# Side-chain swaps in a nanobody against a Pseudomonas helix-turn-helix protein

A glutamate juts from one helix of the target, a helix-turn-helix protein from Pseudomonas, and hydrogen-bonds to the backbone of a nanobody's CDR3 loop. The site extends along this helix and across to the end of another. Nothing here has been measured: every structure and every effect on binding is a model's prediction.

Target sequence: MESADEELRKALGVVLKEARLRQNLSILELAQRVSGRTYLSALERGEKMPTIGKVDEISRELGLHPLTLLTLTYLHFEGNTPEDMMTRIKTDLEAFGV

Starting nanobody: QLQLVESGGGLVQAGGSMRLSCAASGSYTPGWTGWHRQAPGKQRELVAAISGRNTRYDDSVKGRFTISRDNTKNTVYLQMNSLKVEDTAVYYCARRMGVITGEYYWGQGTQVTVSS

In silico complex, binder last:
């Protein structure tokens, strides 16, 4: 069985590729705006885990809030519905008084 | 194009065990895999599912069925123990390869018949 870390990297890779393709962007076209082609390809294959700063940068170039990209990643990784995930996040925030 | 092949179905006596396999073509791709079943005259229902982090089971099979995967073979398994006549159905595997597109790929199904 693959590790949870590897599965998470691969989930992010799937979401990145889906989001890029939905925007009709080749990997080369996205690479001209952020990072290099080799790095982006590695991200999409789940071979690298980006920093939060890199997620923010890539998300902005895709027209997404970085939390949207991460939410899609965890939806894929956990198999939950958006409603269940939003409820959990709201509950956690309320517990911190936010 | 992803192809899914179910195997392992057949006839089994009530109380018996059976293991279903769902082999996917190509290299491993992370995603949701679910086993569904459809008995005659009924709607197809989810029986068990596996994602990168979680497994999920219908209440009717909890404790009797176990879903697992072998990523090196790009194969998902359903171990069915303590089989009951009401488990008789065509079992389908389904895989969702992404979350944005949401497209499902389905196998052709394998018959499981549980005799009393």
């Amino acid at each position: 069985m693959e590790s949870a870390d590897e599965e998470l990297r691969k989930a992010l890779g799937v979401v990145l590729k889906e989001a890029r393709l939905r925007q009709n962007l080749s990997i080369l076209e996205l690479a001209q705006r952020v990072s290099g082609r080799t790095y982006l390809s590695a991200l999409e294959r789940g071979e690298k885990m980006p920093t939060i700063g890199k997620v923010d940068e890539i998300s902005r170039e895709l027209g997404l809030h970085p939390l949207t990209l991460l939410t899609l990643t965890y939806l894929h990784f956990e198999g939950n519905t958006p409603e269940d995930m939003m409820t959990r996040i709201k509950t956690d925030l309320e517990a911190f008084g936010v | 194009q992803l192809q899914l092949v179910e195997s392992g179905g057949g006839l089994v006596q009530a109380g018996g065990s059976m293991r279903l396999s769902c082999a996917a073509s190509g290299s491993y791709t992370p995603g949701w895999t679910g086993w569904h079943r459809q008995a005659p005259g009924k709607q197809r229902e989810l029986v068990a599912a596996i994602s990168g982090r979680n497994t999920r089971y219908d209440d009717s099979v909890k404790g009797r069925f176990t879903i697992s995967r072998d990523n090196t073979k790009n194969t998902v398994y359903l171990q069915m123990n303590s089989l009951k006549v009401e488990d008789t159905a065509v079992y389908y595997c389904a895989r969702r390869m992404g979350v944005i597109t949401g497209e499902y790929y389905w196998g052709q199904g394998t018959q499981v018949t549980v005799s009393s």

Residues are numbered sequentially along each chain, not by an antibody scheme. Target residues are always marked as such, and all others belong to the binder. Each round alters the running best, initially the starting nanobody, and is compared with it.

1. If you try Pro30 to Tyr, Arg56 to Lys, Met97 to Ile and Ile100 to Leu together, what would you anticipate? A steep decline in predicted binding. At the start, Pro30 in CDR1 rests on target Lys10 and Val14, Arg56 in CDR2 hydrogen-bonds to the backbone of target Gly79, and Met97 in CDR3 grazes target Val14 and His76. Nearby, Ile100 nestles against target Glu18, Ala19, Arg22 and Leu72. The variant cannot be placed reliably on the target, and no single swap can take the blame.

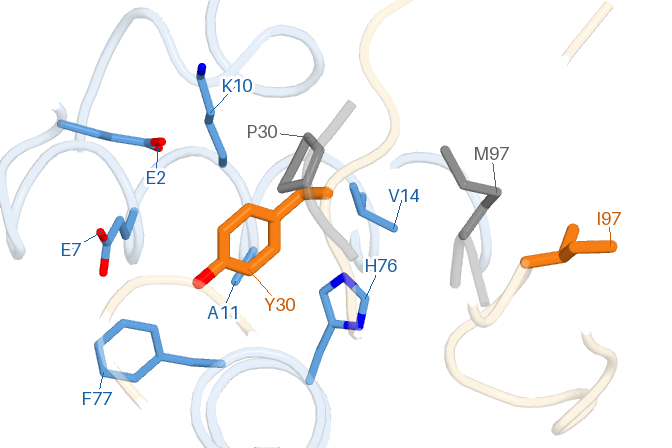
Pro30 to Tyr and Met97 to Ile near target Lys10, Val14 and His76, with old side chains gray, new ones orange and target residues blue. Dashes in these pictures mark polar contacts in a single prediction; only those that persist from model to model count as bonds in the text.

2. Suppose Ile100 to Thr is present. Does the nanobody become a poorer binder? Yes, a far poorer one in the model. Besides its side-chain packing, Ile100 makes a backbone hydrogen bond to target Glu18, whereas the threonine variant has no dependable bound structure. Threonine keeps the branched shape but is shorter and polar, which probably suits the nonpolar surface of target Ala19 and Leu72 badly.

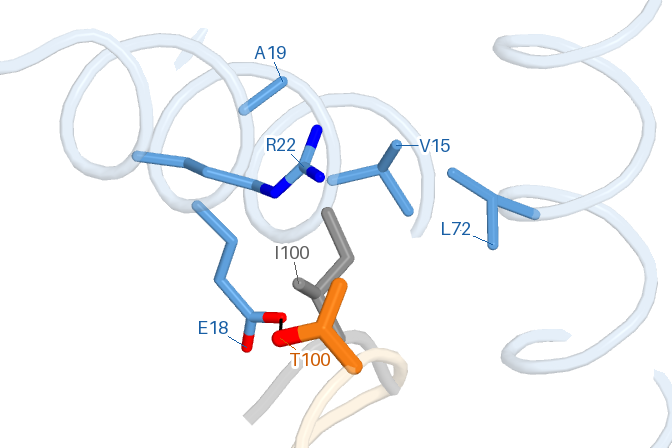
Ile100 to Thr beside target Glu18, Ala19, Arg22 and Leu72.

3. Is there any binding benefit from Gly52 to Ala? Yes, a predicted benefit, and this variant becomes the running best. Gly52 in CDR2 makes a backbone-to-backbone hydrogen bond with target Phe77, while alanine instead packs against target Glu7 and Phe77. Elsewhere, Asn54 gains a hydrogen bond to target Asn80 and Arg96 gains one to the backbone of target Leu75, though Arg53 loses its backbone bond to target Phe77 and Asn71 lets go of target Glu2. The added methyl group may fill a small gap and reseat the loop.

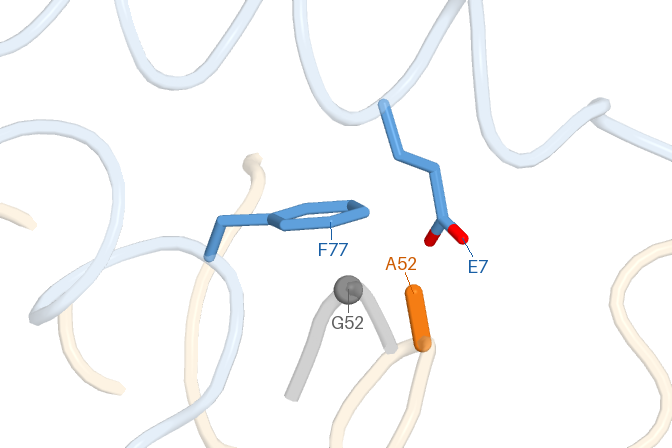
Gly52 to Ala beside target Glu7 and Phe77.

4. With Arg96 to Lys, does the binder become less sticky toward the target? Yes, it is predicted to be less sticky. The hydrogen bond from Arg96 in CDR3 to the backbone of target Leu75 disappears, and lysine only brushes target His76. Thr101 also stops packing against target Glu18, although Asn71 gains a bond to target Glu7. Both side chains are positive, so the difference probably lies in reach or shape.

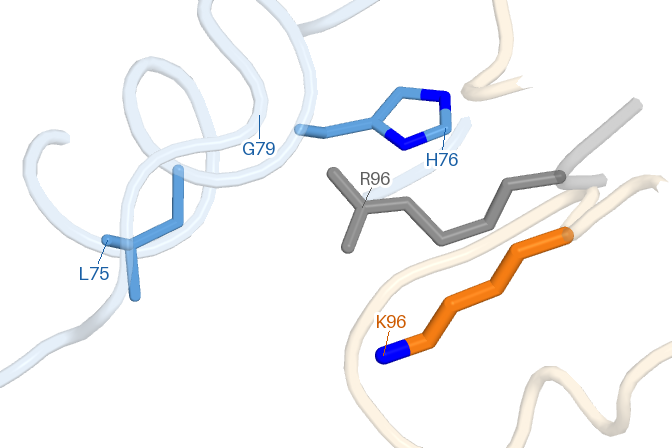
Arg96 to Lys near target Leu75, His76 and Gly79.

5. What would you expect from combining Trp32 to Leu, Ser51 to His, Arg96 to Gln and Met97 to Asn? A large fall in computed binding. In the running best, Trp32 lies against target Glu78 and Gly79, and Trp32, Ser51 and Arg96 hydrogen-bond to the target backbone at Gly79, Glu78 and Leu75, respectively. Met97 makes only light contact. The variant finds no convincing position on the target, perhaps because so much changes along one stretch, but the individual effects cannot be separated.

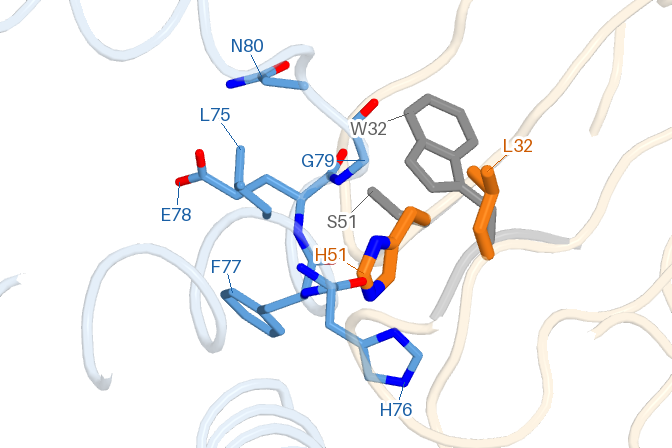
Ser51 to His and Trp32 to Leu, with the variant laid onto the earlier design's pose, beside target Leu75 through Asn80.

6. Would Trp32 to Phe make this a poorer binder? No, it is modelled as about as good as before, and the running best keeps tryptophan. Phenylalanine at this CDR1 position still leans on target Gly79, but gives up the hydrogen bond to that residue's backbone and the packing against target Glu78. An aromatic ring over the target's loop seems sufficient in this design.

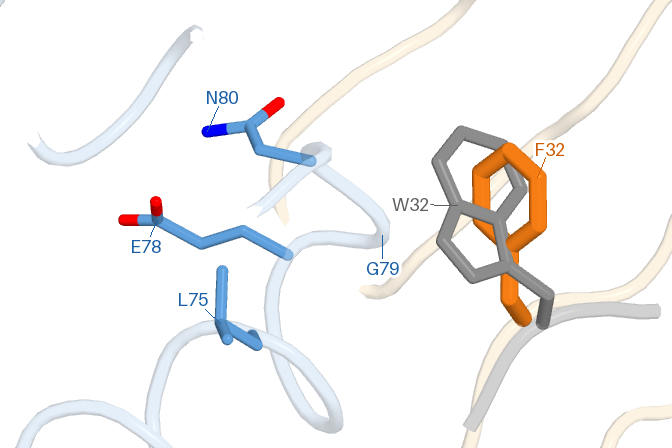
Trp32 to Phe beside target Leu75, Glu78, Gly79 and Asn80.

7. Does binding gain anything from Gly98 to Ala? Nothing, as the swap is a predicted liability. Gly98 in CDR3 skims target Val14, Glu18 and His76. Alanine presses against target Glu18, but Thr101 loses its own packing there. The methyl group may crowd the loop where it wraps the glutamate, or the turn may need glycine's backbone freedom.

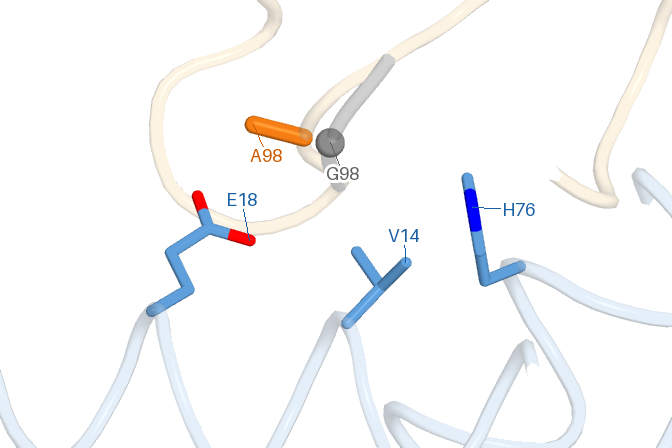
Gly98 to Ala near target Val14, Glu18 and His76.

8. Is the Ile100 to His variant less sticky? Yes, far less, by prediction. Isoleucine fits against target Glu18, Ala19 and Leu72, whereas with histidine the model cannot settle on a trustworthy complex. A flat, polar ring is probably a poor substitute for a branched hydrocarbon on this patch.

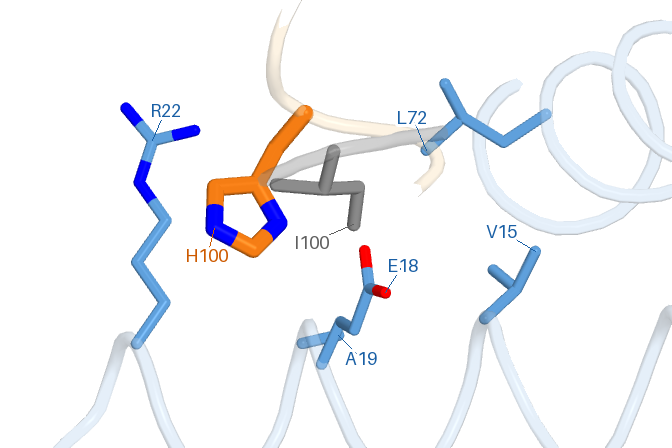
Ile100 to His beside target Glu18, Ala19, Arg22 and Leu72.

9. If you try Tyr28 to Gln, what happens to binding? Essentially no change is predicted, and tyrosine stays. Tyr28 in CDR1 lies against target Glu2 and Glu7 and hydrogen-bonds to the latter, while glutamine only just reaches target Glu2 and Lys10. These contacts near the target's N-terminus apparently add little, perhaps because water satisfies the glutamates equally well.

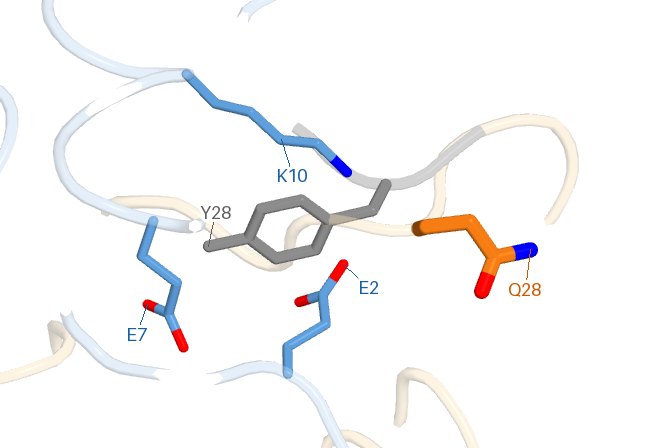
Tyr28 to Gln near target Glu2, Glu7 and Lys10.

10. Suppose the swap is Val99 to Tyr. Is the result a poorer binder? Yes, it is computed to be much poorer. Val99 in CDR3 tucks against target Leu72 and His76. Tyrosine keeps the backbone bond to target Glu18, but its side chain lies against target Leu75 and Pro82 instead, and Arg96 loses its bond to target Leu75. The ring is likely too large for the space that valine fills.

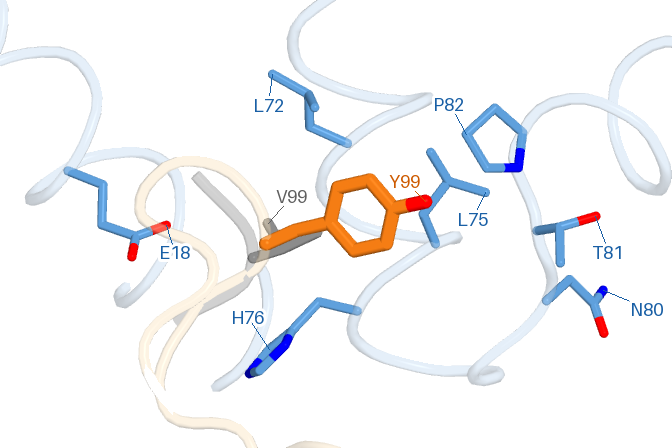
Val99 to Tyr among target Glu18, Leu72, Leu75, His76 and Pro82.

11. Is there any benefit from Pro30 to Gly, Ser51 to Gly, Arg96 to Leu and Met97 to Val together? Yes, predicted binding improves, and all four join Ala52 in the running best. Gly30 gives up proline's packing against target Lys10 and Ala11 and its backbone bond to target His76, while Gly51 gives up serine's hold on target Glu78. Leu96 trades the bond to target Leu75 for packing against target His76, and Val97 touches as lightly as methionine. Meanwhile, the backbones of Thr29, Gly31 and Trp32 gain hydrogen bonds to target His76. CDR1 may be freer to settle around the histidine, but no one swap can be credited.

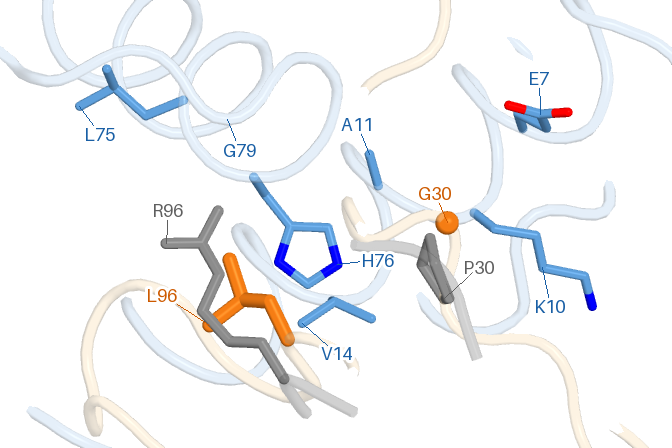
Pro30 to Gly and Arg96 to Leu near target Lys10, Ala11, Leu75 and His76.

12. With Arg53 to Tyr, does the binder hold the target less tightly? Yes, less tightly in the model. Arg53 in CDR2 rests on target Phe77. Tyrosine covers both target Phe77 and Glu78, but Asn54 loses its hydrogen bond to the backbone of that glutamate. The extra packing may not repay the lost bond and the removal of a positive charge near an acidic residue.

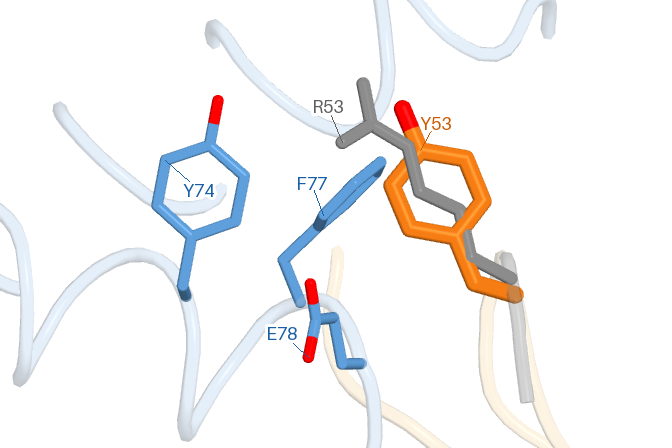
Arg53 to Tyr beside target Tyr74, Phe77 and Glu78.

13. What outcome would you anticipate from Arg56 to Phe? A decline in predicted binding. Arg56 now only grazes target Gly79 and Thr81, and phenylalanine makes no lasting contact. Arg53 gains packing against target Glu78, but Gly31 and Trp32 lose their backbone bonds to target His76, and Trp32 stops packing there. Those losses may account for the decline, though the local contacts do not explain how they arise.

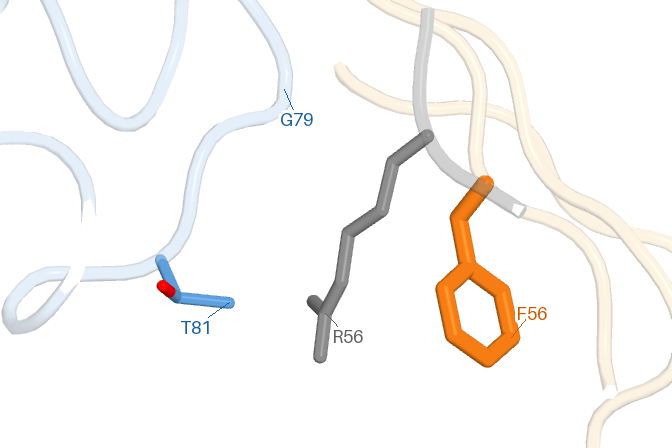
Arg56 to Phe near target Gly79 and Thr81.

14. Suppose Leu96 to Tyr is present. Does binding suffer? Yes, the model expects it to suffer greatly. Leucine sits against target His76, which tyrosine hardly touches. Trp32 also loses its packing against that histidine, Val99 comes away from target Leu75, and Thr101 loses its backbone bond to target Glu18. The bulky, rigid ring probably unsettles both CDR1 and CDR3.

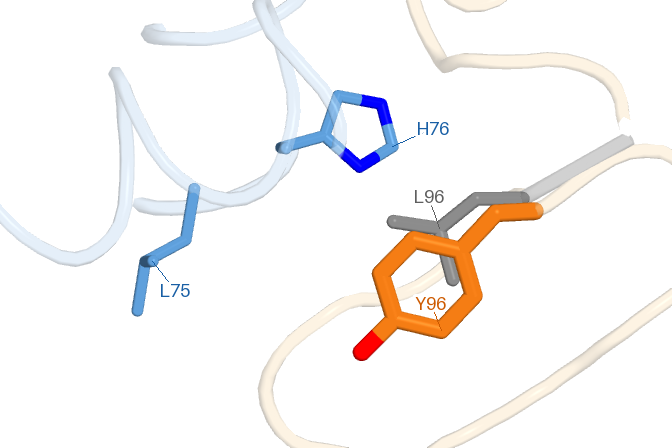
Leu96 to Tyr beside target Leu75 and His76.

15. Does Ala52 to Asn bring any binding benefit? None, as it is a large predicted liability. Asparagine keeps the packing against target Phe77 and adds a backbone bond to it, and Arg53 gains contact with target Glu78. However, Tyr28 leaves target Glu7 to bond with target His76, and Thr29 loses its backbone bond to that histidine. A space that accepts a methyl group may be unable to hold a larger, polar amide without disturbing CDR1.

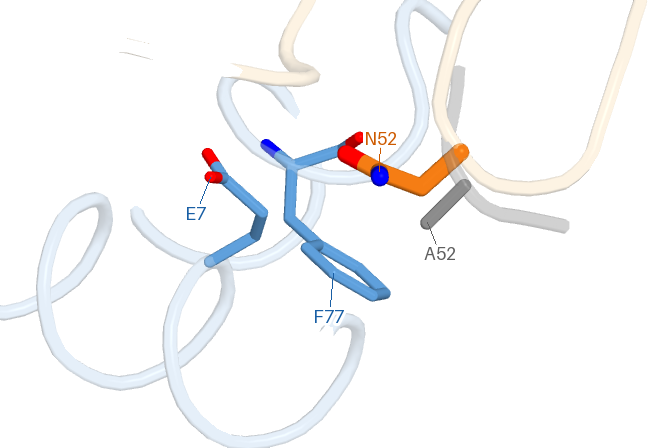
Ala52 to Asn beside target Glu7 and Phe77.

16. With Ile100 to Ser, does the binder become less sticky? Yes, its predicted grip is far weaker. Isoleucine's packing against target Glu18, Ala19 and Leu72 gives way to a complex too uncertain to interpret. Small, polar serine fares like threonine and histidine, which suggests that this position needs well-fitted hydrophobic bulk.

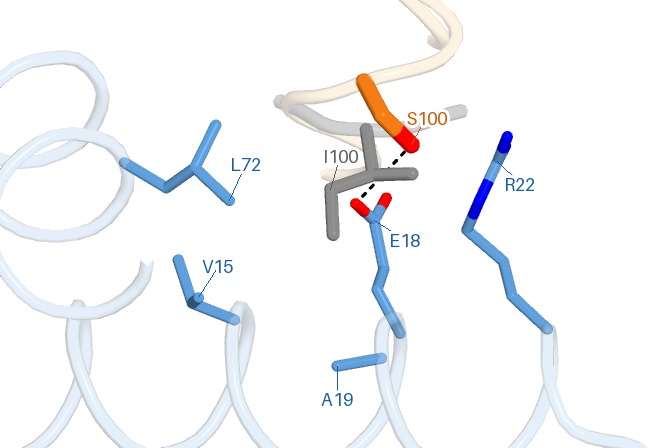
Ile100 to Ser beside target Glu18, Ala19, Arg22 and Leu72.

17. If you try Gly102 to Asn, what would you expect? An improvement in predicted binding, and the swap is carried into the running best. Neither residue at this CDR3 position keeps steady contact with the target, so the contacts do not explain the gain. One possibility is that replacing a flexible glycine steadies the adjoining stretch that binds target Glu18.

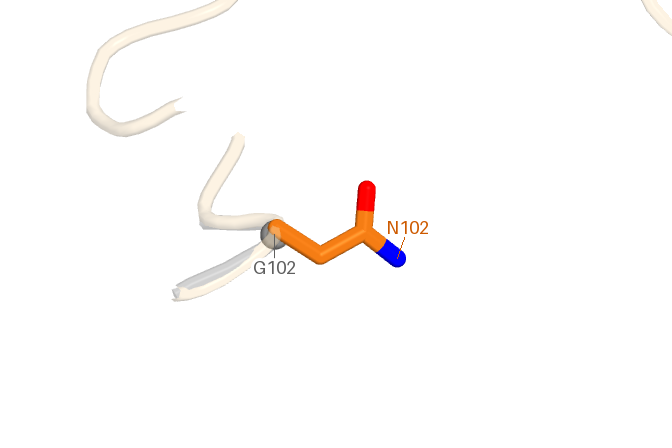
Gly102 to Asn, with no target residue close enough to be drawn.

The overall best is the design from round 17, whose predicted binding is far better than that of the starting nanobody and whose interface is modelled with confidence. It carries Pro30 to Gly, Ser51 to Gly, Gly52 to Ala, Arg96 to Leu, Met97 to Val and Gly102 to Asn.

Final sequence: QLQLVESGGGLVQAGGSMRLSCAASGSYTGGWTGWHRQAPGKQRELVAAIGARNTRYDDSVKGRFTISRDNTKNTVYLQMNSLKVEDTAVYYCARLVGVITNEYYWGQGTQVTVSS

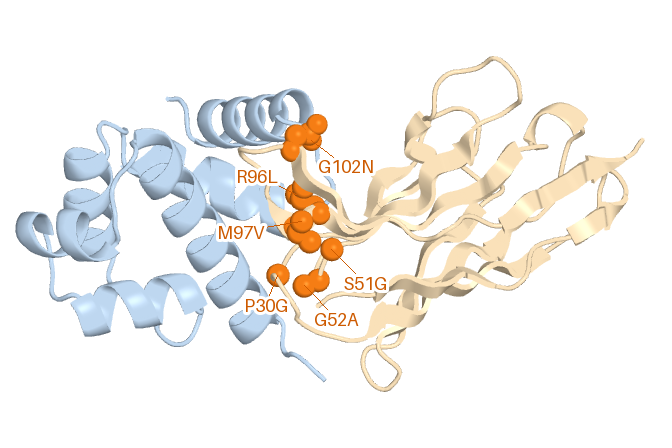
The whole final complex, with the target pale blue, the binder pale orange and the side chains that differ from the start as orange spheres.

The predictions favor a binder that holds target Glu18 and His76 through backbone hydrogen bonds, with compact nonpolar side chains packed around them. The backbone of Val99, Ile100 and Thr101 meets the glutamate, and that of Thr29, Gly31 and Trp32 meets the histidine. The favored side chains are Ile100 against target Ala19 and Leu72, Val99 against target Leu72, Leu75 and His76, and a small Ala52 against target Phe77. Leu96 suits target His76, although its benefit is seen only together with Gly30, Gly51 and Val97.

Around this core, the predictions accept tryptophan or phenylalanine at binder position 32 and tyrosine or glutamine at 28, at least in the design where they are compared. They prefer Gly98 to alanine, Asn102 to glycine, and Arg53 and Arg56 to the aromatic replacements tried. Framework Arg69 forms a salt bridge with target Glu7, but no round tests its worth. The main things to avoid are polar side chains at binder position 100, a ring as large as tyrosine's at 96 or 99, and a larger polar group such as asparagine's at 52.